Client: The target is an excisionase-family phage DNA-binding protein from Treponema: MIMNMKQVMELTGYTQSYIYNLVHKKMIPVYKPNGGRLFFVKEEIEQWLLGGRQMTSEEMHKEADKMLLDMAARRSKRRTK

The starting antibody Fv, numbered sequentially along each chain, is: VH: EVQLQQSGPELVKPGASVKMSCKASGYTNEPNIFHWVKQKPGQGLEWIGYIFLNTGSTKYNEKFKGKATLTSDKSSSTAYMELSSLTSEDSAVYYCARGRHFEYWGQGTLVTVSA VL: DIVMTQSPATLSVTPGDRVSLSCRASQSVGNNLHWYRQKSHESPRLLIKYVSELESGIPSRFSGSGSGSDFTLSINSVEPEDVGVYYCQNRGKNTVTFGSGTKLEIK

In silico complex, binder last:
Amino acid sequence: MIMNMKQVMELTGYTQSYIYNLVHKKMIPVYKPNGGRLFFVKEEIEQWLLGGRQMTSEEMHKEADKMLLDMAARRSKRRTK
Amino acid sequence: EVQLQQSGPELVKPGASVKMSCKASGYTNEPNIFHWVKQKPGQGLEWIGYIFLNTGSTKYNEKFKGKATLTSDKSSSTAYMELSSLTSEDSAVYYCARGRHFEYWGQGTLVTVSA
Amino acid sequence: DIVMTQSPATLSVTPGDRVSLSCRASQSVGNNLHWYRQKSHESPRLLIKYVSELESGIPSRFSGSGSGSDFTLSINSVEPEDVGVYYCQNRGKNTVTFGSGTKLEIK
């Protein structure tokens, strides 16, 4: 099931700013096709909450490449804003 | 500094139901997911299921479907478990636990089913 | 259904001994293998997550190893406070399974 930001906030109990921080750090399963709005898959978020291992820096780089399509954004060492 | 306070012991008769509580206090970045675990005297740990406190969404161990019912009250940070149609096999300590890796545990609720 | 079998069921040791507790899964569980200790009349306590990641506040004499279906908890030098029952646990997609337990005693 596809969720927007509000629905993720309701599921997790996290604030919007905390979730954006997780998205920026590539620490939460998220999709942003073609630079559009963020969307989330409910089952992926539930599994992540239940015990999903935090991604390593290398895993975060791979995930960032998948999510950003044509963008060359990289997660490593860029956890600060 | 997170604490899980469980309700007190229950002495109940076969065939009855019992409802116990687990109240969370303190803050953590761990998700509001509450697990329930059964331990019969002198025996090991058996997972019953979990509930997402904020949504009431649940999953059950197949073995406990129809026996256990999990509910929650988001405003009071409390999870509940009801056990129905009690038998002597239900006599146990029941724990609640919170977090991705069960980082926080309540003190347990003793249920004794006695004729 | 995953069955988690721990051996030995009981282990009696002298303080200072190095010990190893085994956990075997009936099928591969990847790295979703975690360890808990339950002291007498207490709730269980998380020791190690993801096979080898020591939980904050747990002494460094504890370590974990293994992969797939065979895992080991090691205590480099047992102390009297380590008495209790040790459980391995697997967190599957929709289930949580605890192992049979190993009771650690001091002689």

Consultant: All structures and binding outcomes here are computed predictions, with nothing measured experimentally.

Client: Would light-chain N31S+R91G be preferred over the starting design for engaging the target?

Consultant: Yes, it is predicted to bind better, and becomes the template for further substitutions. The start has no reliable pose. Now light-chain S31 grazes target R53, and light-chain G91 skims target L50, G51 and G52. Removing the bulky arginine may make room for this loop, though neither substitution is tested alone.

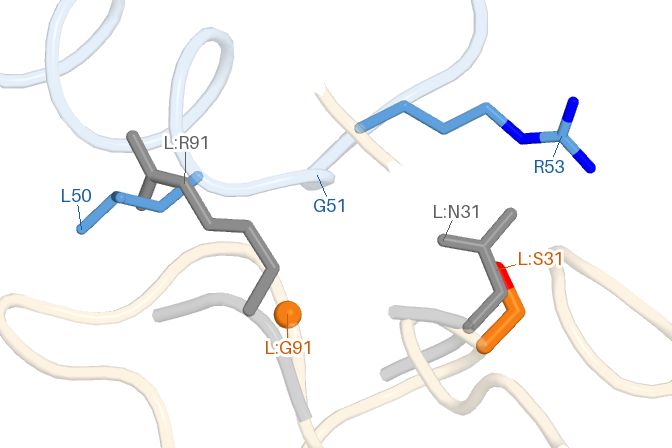
Light-chain R91G+N31S near target L50, G51 and R53, with the old binder overlaid on the new pose, old side chains gray, new ones orange and target residues blue. These views use one predicted model apiece and draw its polar contacts as dashes; the text counts only contacts that most of the models share.

Client: Does heavy-chain N29I+I33M show enhanced affinity over the template?

Consultant: Yes, predicted affinity is enhanced, and both are kept. Heavy-chain 29, previously without a steady partner, now rests against target Y18. Heavy-chain 33 goes from brushing target L49 to nestling against L49 and L50. Heavy-chain P31 and T55 also gain target T12 and E10, respectively. Added hydrophobic contact probably helps the pair.

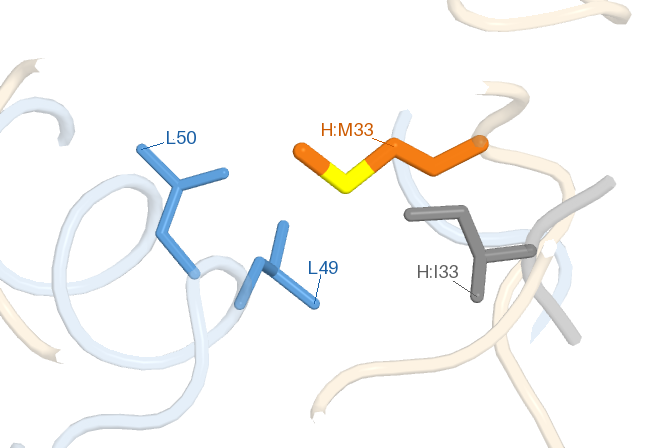
Heavy-chain I33M beside target L49 and L50.

Client: Is the heavy-chain I29R+Y50K variant a stronger binder?

Consultant: No, it is predicted to be far weaker, so the template stays. Heavy-chain I29 and Y50 lie against target Y18 and L50, respectively, whereas the variant has no dependable pose. Positive charges likely suit these largely nonpolar partners poorly.

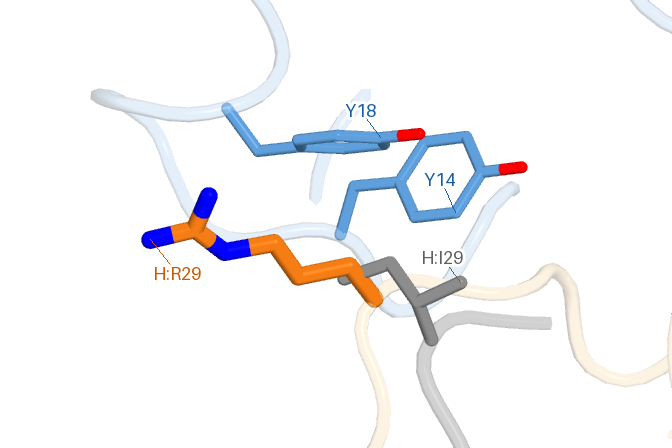
Heavy-chain I29R with target Y14 and Y18.

Client: Is heavy-chain M33V+F52L a favourable change for binding?

Consultant: No, it is modelled as unfavourable. The shorter heavy-chain V33 only grazes target L49 and misses L50, while heavy-chain L52 keeps target L49 but loses L11. Heavy-chain N32 also loses its backbone hydrogen bond with target T12. Despite gains elsewhere, the smaller side chains seem to underfill this leucine patch.

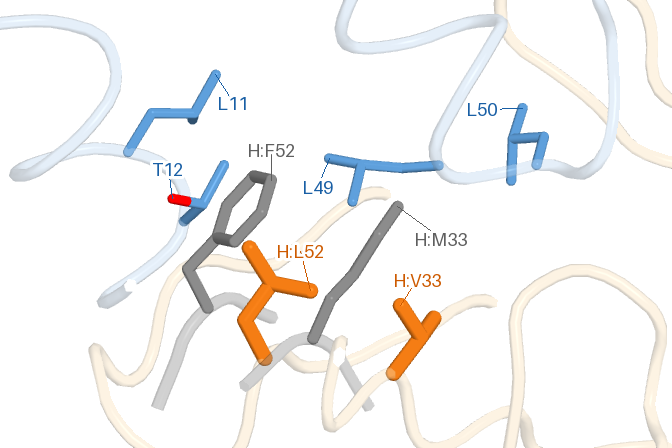
Heavy-chain F52L+M33V among target L11, T12, L49 and L50.

Client: Suppose light-chain Y50L+V96A were present. Would the antibody become a poorer binder?

Consultant: Yes, a far poorer one is predicted, with no settled pose. In the template, light-chain Y50 leans on target G52 and R53, while light-chain V96 hardly reaches target L50. Losing the flat ring against that loop is a plausible cause.

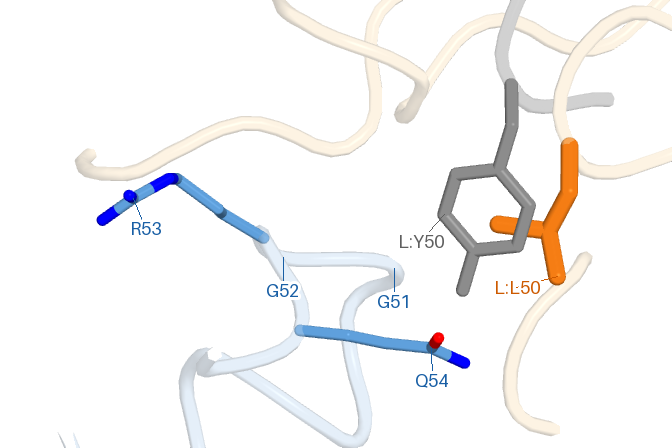
Light-chain Y50L beside target G51, G52, R53 and Q54.

Client: Would light-chain E53L+N94K be preferred over the template?

Consultant: No, the template is expected to bind far better. Its light-chain E53 forms a salt bridge with target R53, and light-chain N94 hydrogen-bonds to target Q47. The variant cannot be placed reliably, perhaps because leucine cannot pair with arginine and lysine differs from asparagine in reach and charge.

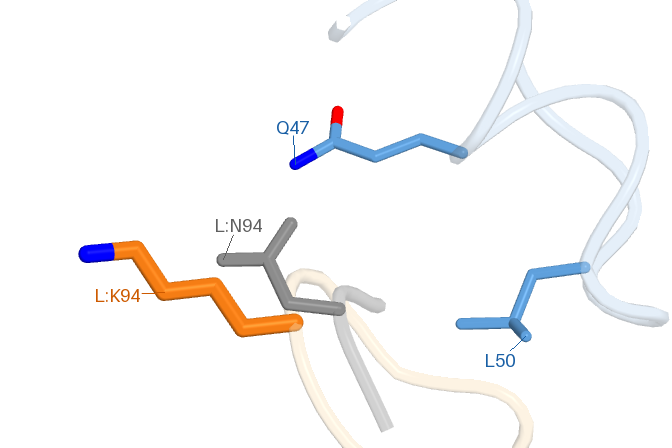
Light-chain N94K near target Q47 and L50.

Client: Does heavy-chain M33L+R100P enhance affinity?

Consultant: No, computed affinity is greatly diminished, and no clear pose remains. Heavy-chain M33 covers target L49 and L50. Heavy-chain R100 lies along target W48 and L49 and hydrogen-bonds to the backbone of W48 and G51. Proline lacks both arginine's reach and a backbone NH, though either substitution could be responsible.

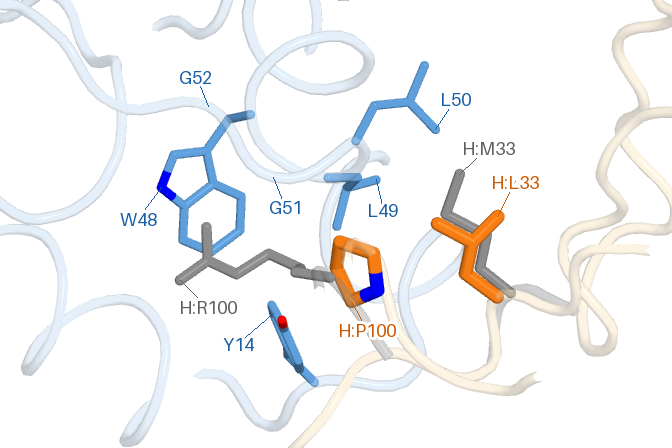
Heavy-chain R100P+M33L overlaid on the template's pose, near target W48, L49, L50 and G51.

Client: Is heavy-chain F52R + light-chain G92L a stronger binder?

Consultant: No, it is modelled as much weaker, without a credible pose. Heavy-chain F52 sits against target L11 and L49, an awkward place for a charge. Light-chain G92 shares a backbone hydrogen bond with target L50, a close approach that a side chain might obstruct.

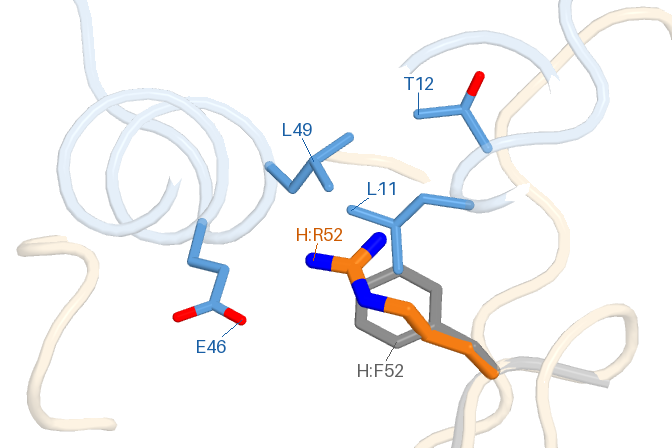
Heavy-chain F52R overlaid on the template's pose, near target L11, T12, E46 and L49.

Client: Could you say whether heavy-chain I29N+R100L is favourable?

Consultant: It is strongly unfavourable in prediction, leaving the pose uncertain. Heavy-chain 29 reverts from the isoleucine touching target Y18 to the starting asparagine. Heavy-chain L100 cannot reproduce arginine's side-chain hydrogen bond to the backbone of target W48. Both losses may contribute.

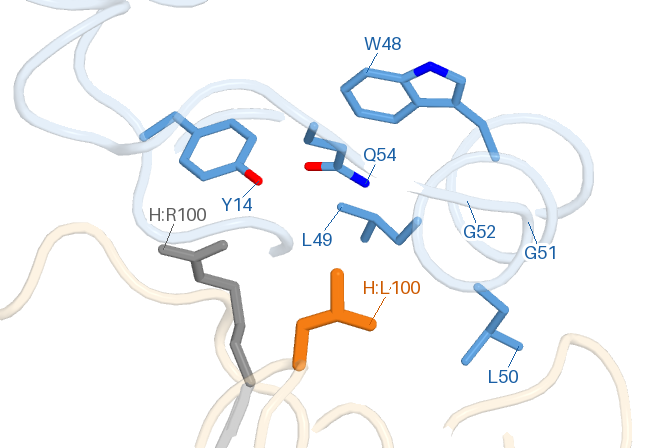
Heavy-chain R100L with target W48, L49, G51 and G52.

Client: Suppose heavy-chain N32L were present. Would binding be poorer?

Consultant: No, it is predicted to be better, and this variant becomes the template. Heavy-chain 32 keeps its backbone hydrogen bond with target T12, and the leucine now fits against T12 and G13. It appears to add nonpolar contact without disturbing the backbone pairing.

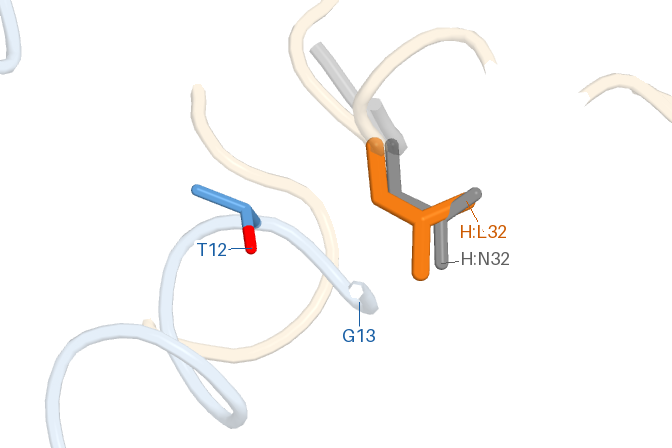
Heavy-chain N32L beside target T12 and G13.

Client: Would heavy-chain P31V+N54T be preferred over this new template?

Consultant: No, the template is predicted to bind better. Heavy-chain P31 touches target T12, Y14 and L49, while valine retains only Y14. Heavy-chain 54 gives up its hydrogen bond to the backbone of target E10 and merely brushes T12 and G13. Heavy-chain L32 also loses target T12, suggesting that its loop sits less snugly.

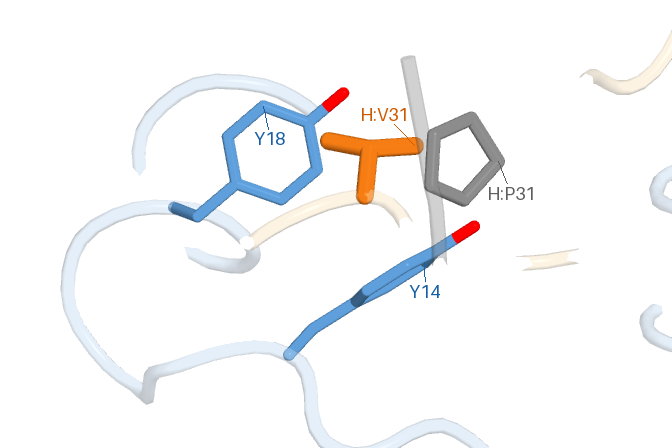
Heavy-chain P31V near target Y14 and Y18, with the template overlaid on the new pose.

Client: Does heavy-chain N54T alone enhance affinity?

Consultant: No, predicted affinity is sharply diminished. Threonine again trades target E10 for faint contact with T12 and G13, and heavy-chain I29, P31 and L32 each lose an interaction. Asparagine's amide probably anchors this edge. The contacts don't explain why the drop is milder alongside heavy-chain P31V.

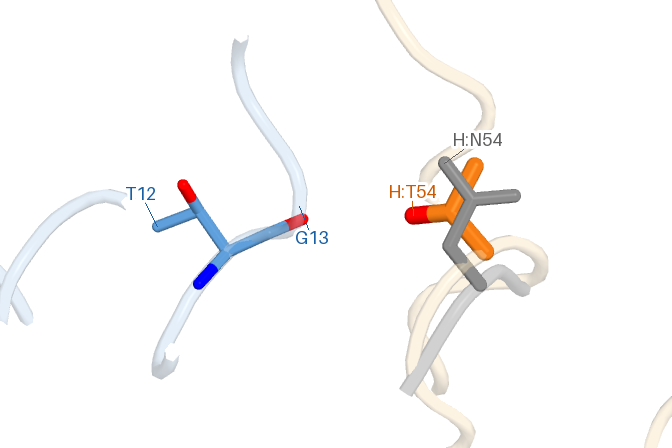
Heavy-chain N54T near target T12 and G13, with the template overlaid on the new pose.

Client: Is heavy-chain L32E+S57Y a stronger binder?

Consultant: No, it is computed to be weaker. Heavy-chain E32 hydrogen-bonds to target Y14 instead of holding T12 and G13. Heavy-chain 57, formerly just grazing target K42, now meets L11 and hydrogen-bonds to E46. However, the pose shifts and heavy-chain P31 and M33 lose contacts, which apparently outweighs the new bonds.

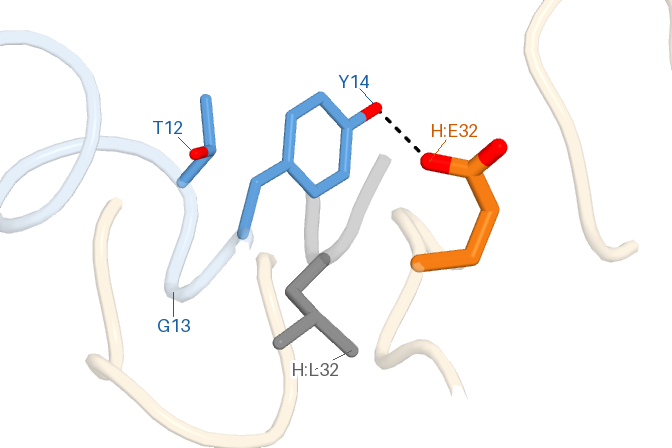
Heavy-chain L32E with target T12, G13 and Y14.

Client: Suppose heavy-chain T55V+R100P were present. Would binding suffer?

Consultant: Yes, poorer binding is expected. Heavy-chain V55 still touches target E10 and L11, but heavy-chain P100 keeps only target L49, losing hydrogen bonds to W48, G51 and G52. The pose moves, and light-chain N32 lets go of target G52 and R53, suggesting a looser grip on that loop.

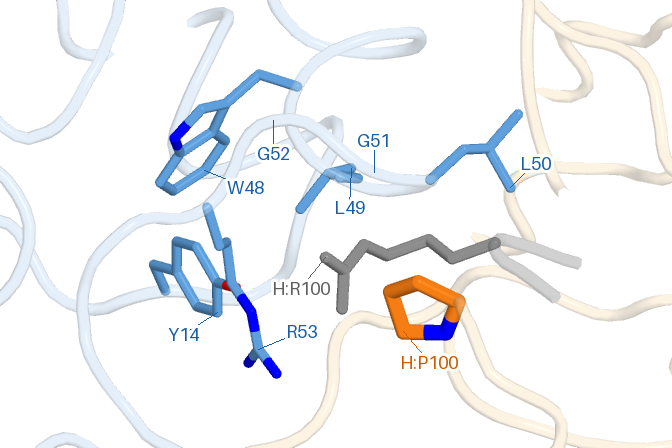
Heavy-chain R100P beside target W48, L49, G51 and G52.

Client: Would heavy-chain L32I be preferred over the template?

Consultant: No, the template binds far better in prediction. Isoleucine keeps neither leucine's fit against target T12 and G13 nor the backbone hydrogen bond. The pose shifts, and heavy-chain I29 and P31 lose contacts too. Since asparagine and leucine both allow that bond, branching right beside the backbone may be the problem.

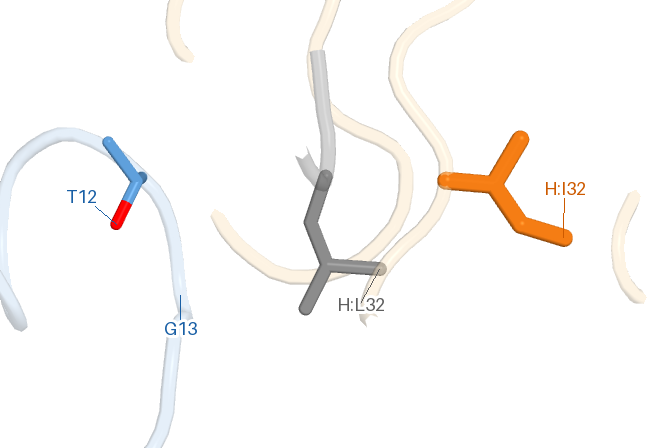
Heavy-chain L32I near target T12 and G13.

Client: Does heavy-chain N54T + light-chain S31L show enhanced affinity?

Consultant: No, modelled affinity is greatly diminished. Heavy-chain 54 again loses target E10, while light-chain 31 exchanges a hydrogen bond to target R53 for contact with E59. Heavy-chain N54T alone already causes a large drop, so the leucine's own effect is unclear.

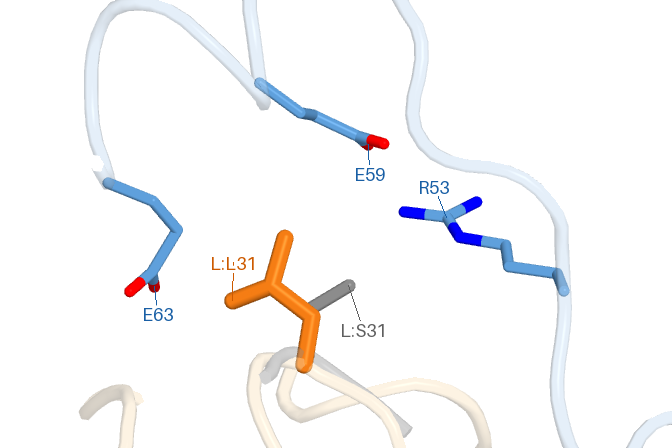
Light-chain S31L near target R53, E59 and E63, with the template overlaid on the new pose.

Client: Is heavy-chain F52L + light-chain G92K a stronger binder?

Consultant: No, it is predicted to be much weaker. Heavy-chain 52 retains target L11 and L49 but loses E46, and light-chain 92 loses its backbone hydrogen bond with target L50. A new salt bridge between heavy-chain K74 and target E10 does not compensate. Glycine may be needed for close approach, though its replacements always accompany a heavy-chain F52 substitution.

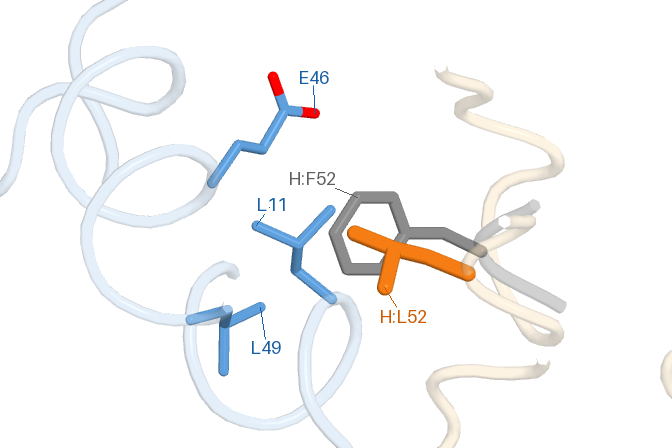
Heavy-chain F52L near target L11, E46 and L49, with the template overlaid on the new pose.

Client: Is heavy-chain T55V alone a favourable change?

Consultant: No, the prediction is unfavourable. Valine touches target E10 and L11 as threonine does, yet the pose shifts, breaking hydrogen bonds from heavy-chain R100 to target G51 and from light-chain N32 to target R53. The hydroxyl seems to matter, although the local contacts don't show why.

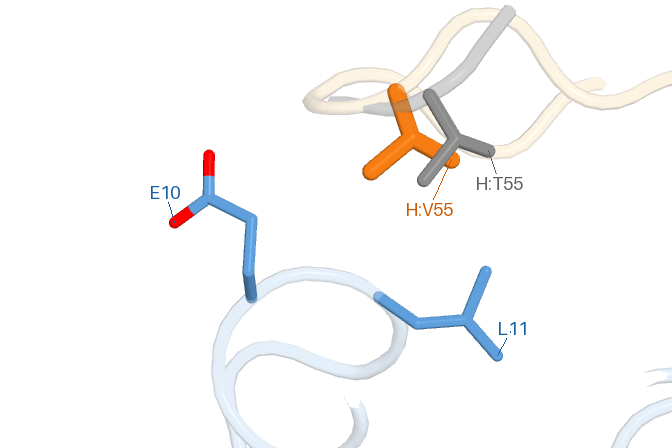
Heavy-chain T55V near target E10 and L11, with the template overlaid on the new pose.

Client: Which design is best overall?

Consultant: The one carrying heavy-chain N29I+N32L+I33M and light-chain N31S+R91G. It has a confidently modelled interface and is predicted to bind far better than the start: VH: EVQLQQSGPELVKPGASVKMSCKASGYTIEPLMFHWVKQKPGQGLEWIGYIFLNTGSTKYNEKFKGKATLTSDKSSSTAYMELSSLTSEDSAVYYCARGRHFEYWGQGTLVTVSA VL: DIVMTQSPATLSVTPGDRVSLSCRASQSVGSNLHWYRQKSHESPRLLIKYVSELESGIPSRFSGSGSGSDFTLSINSVEPEDVGVYYCQNGGKNTVTFGSGTKLEIK

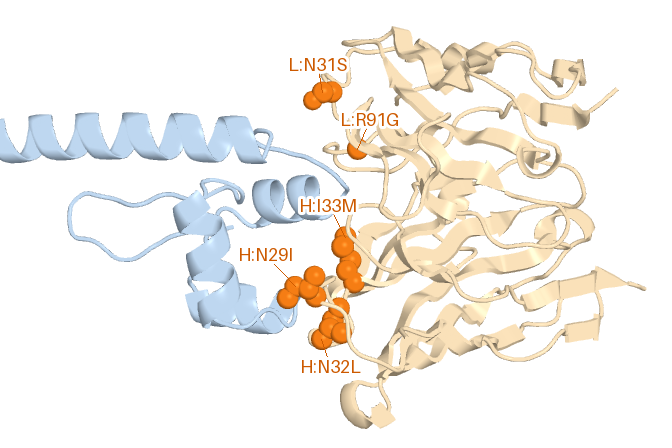
The whole final complex, with the target pale blue, the binder pale orange and side chains that differ from the start as orange spheres.

Client: What does this target want from a binder?

Consultant: The predictions favour nonpolar cover for target L11, L49 and L50, supplied by heavy-chain P31, M33, Y50 and F52, with heavy-chain I29 against target Y18. Along target E10 to G13, single substitutions give the clearest preferences: leucine at heavy-chain 32, asparagine at 54 and threonine at 55.

They also favour hydrogen bonds to the target backbone from W48 to R53, made by heavy-chain R100 and light-chain N32, H34, Y50 and G92. Polar light-chain S31 and N94 engage target R53 and Q47, and glycine appears to suit light-chain 91 and 92, though that evidence comes from paired substitutions.

They argue against putting charges or smaller side chains on the leucine patch, crowding the target's glycine loop, or trading backbone hydrogen bonds for new contacts elsewhere. Even conservative substitutions, such as heavy-chain L32I and T55V, can shift the pose and weaken predicted binding.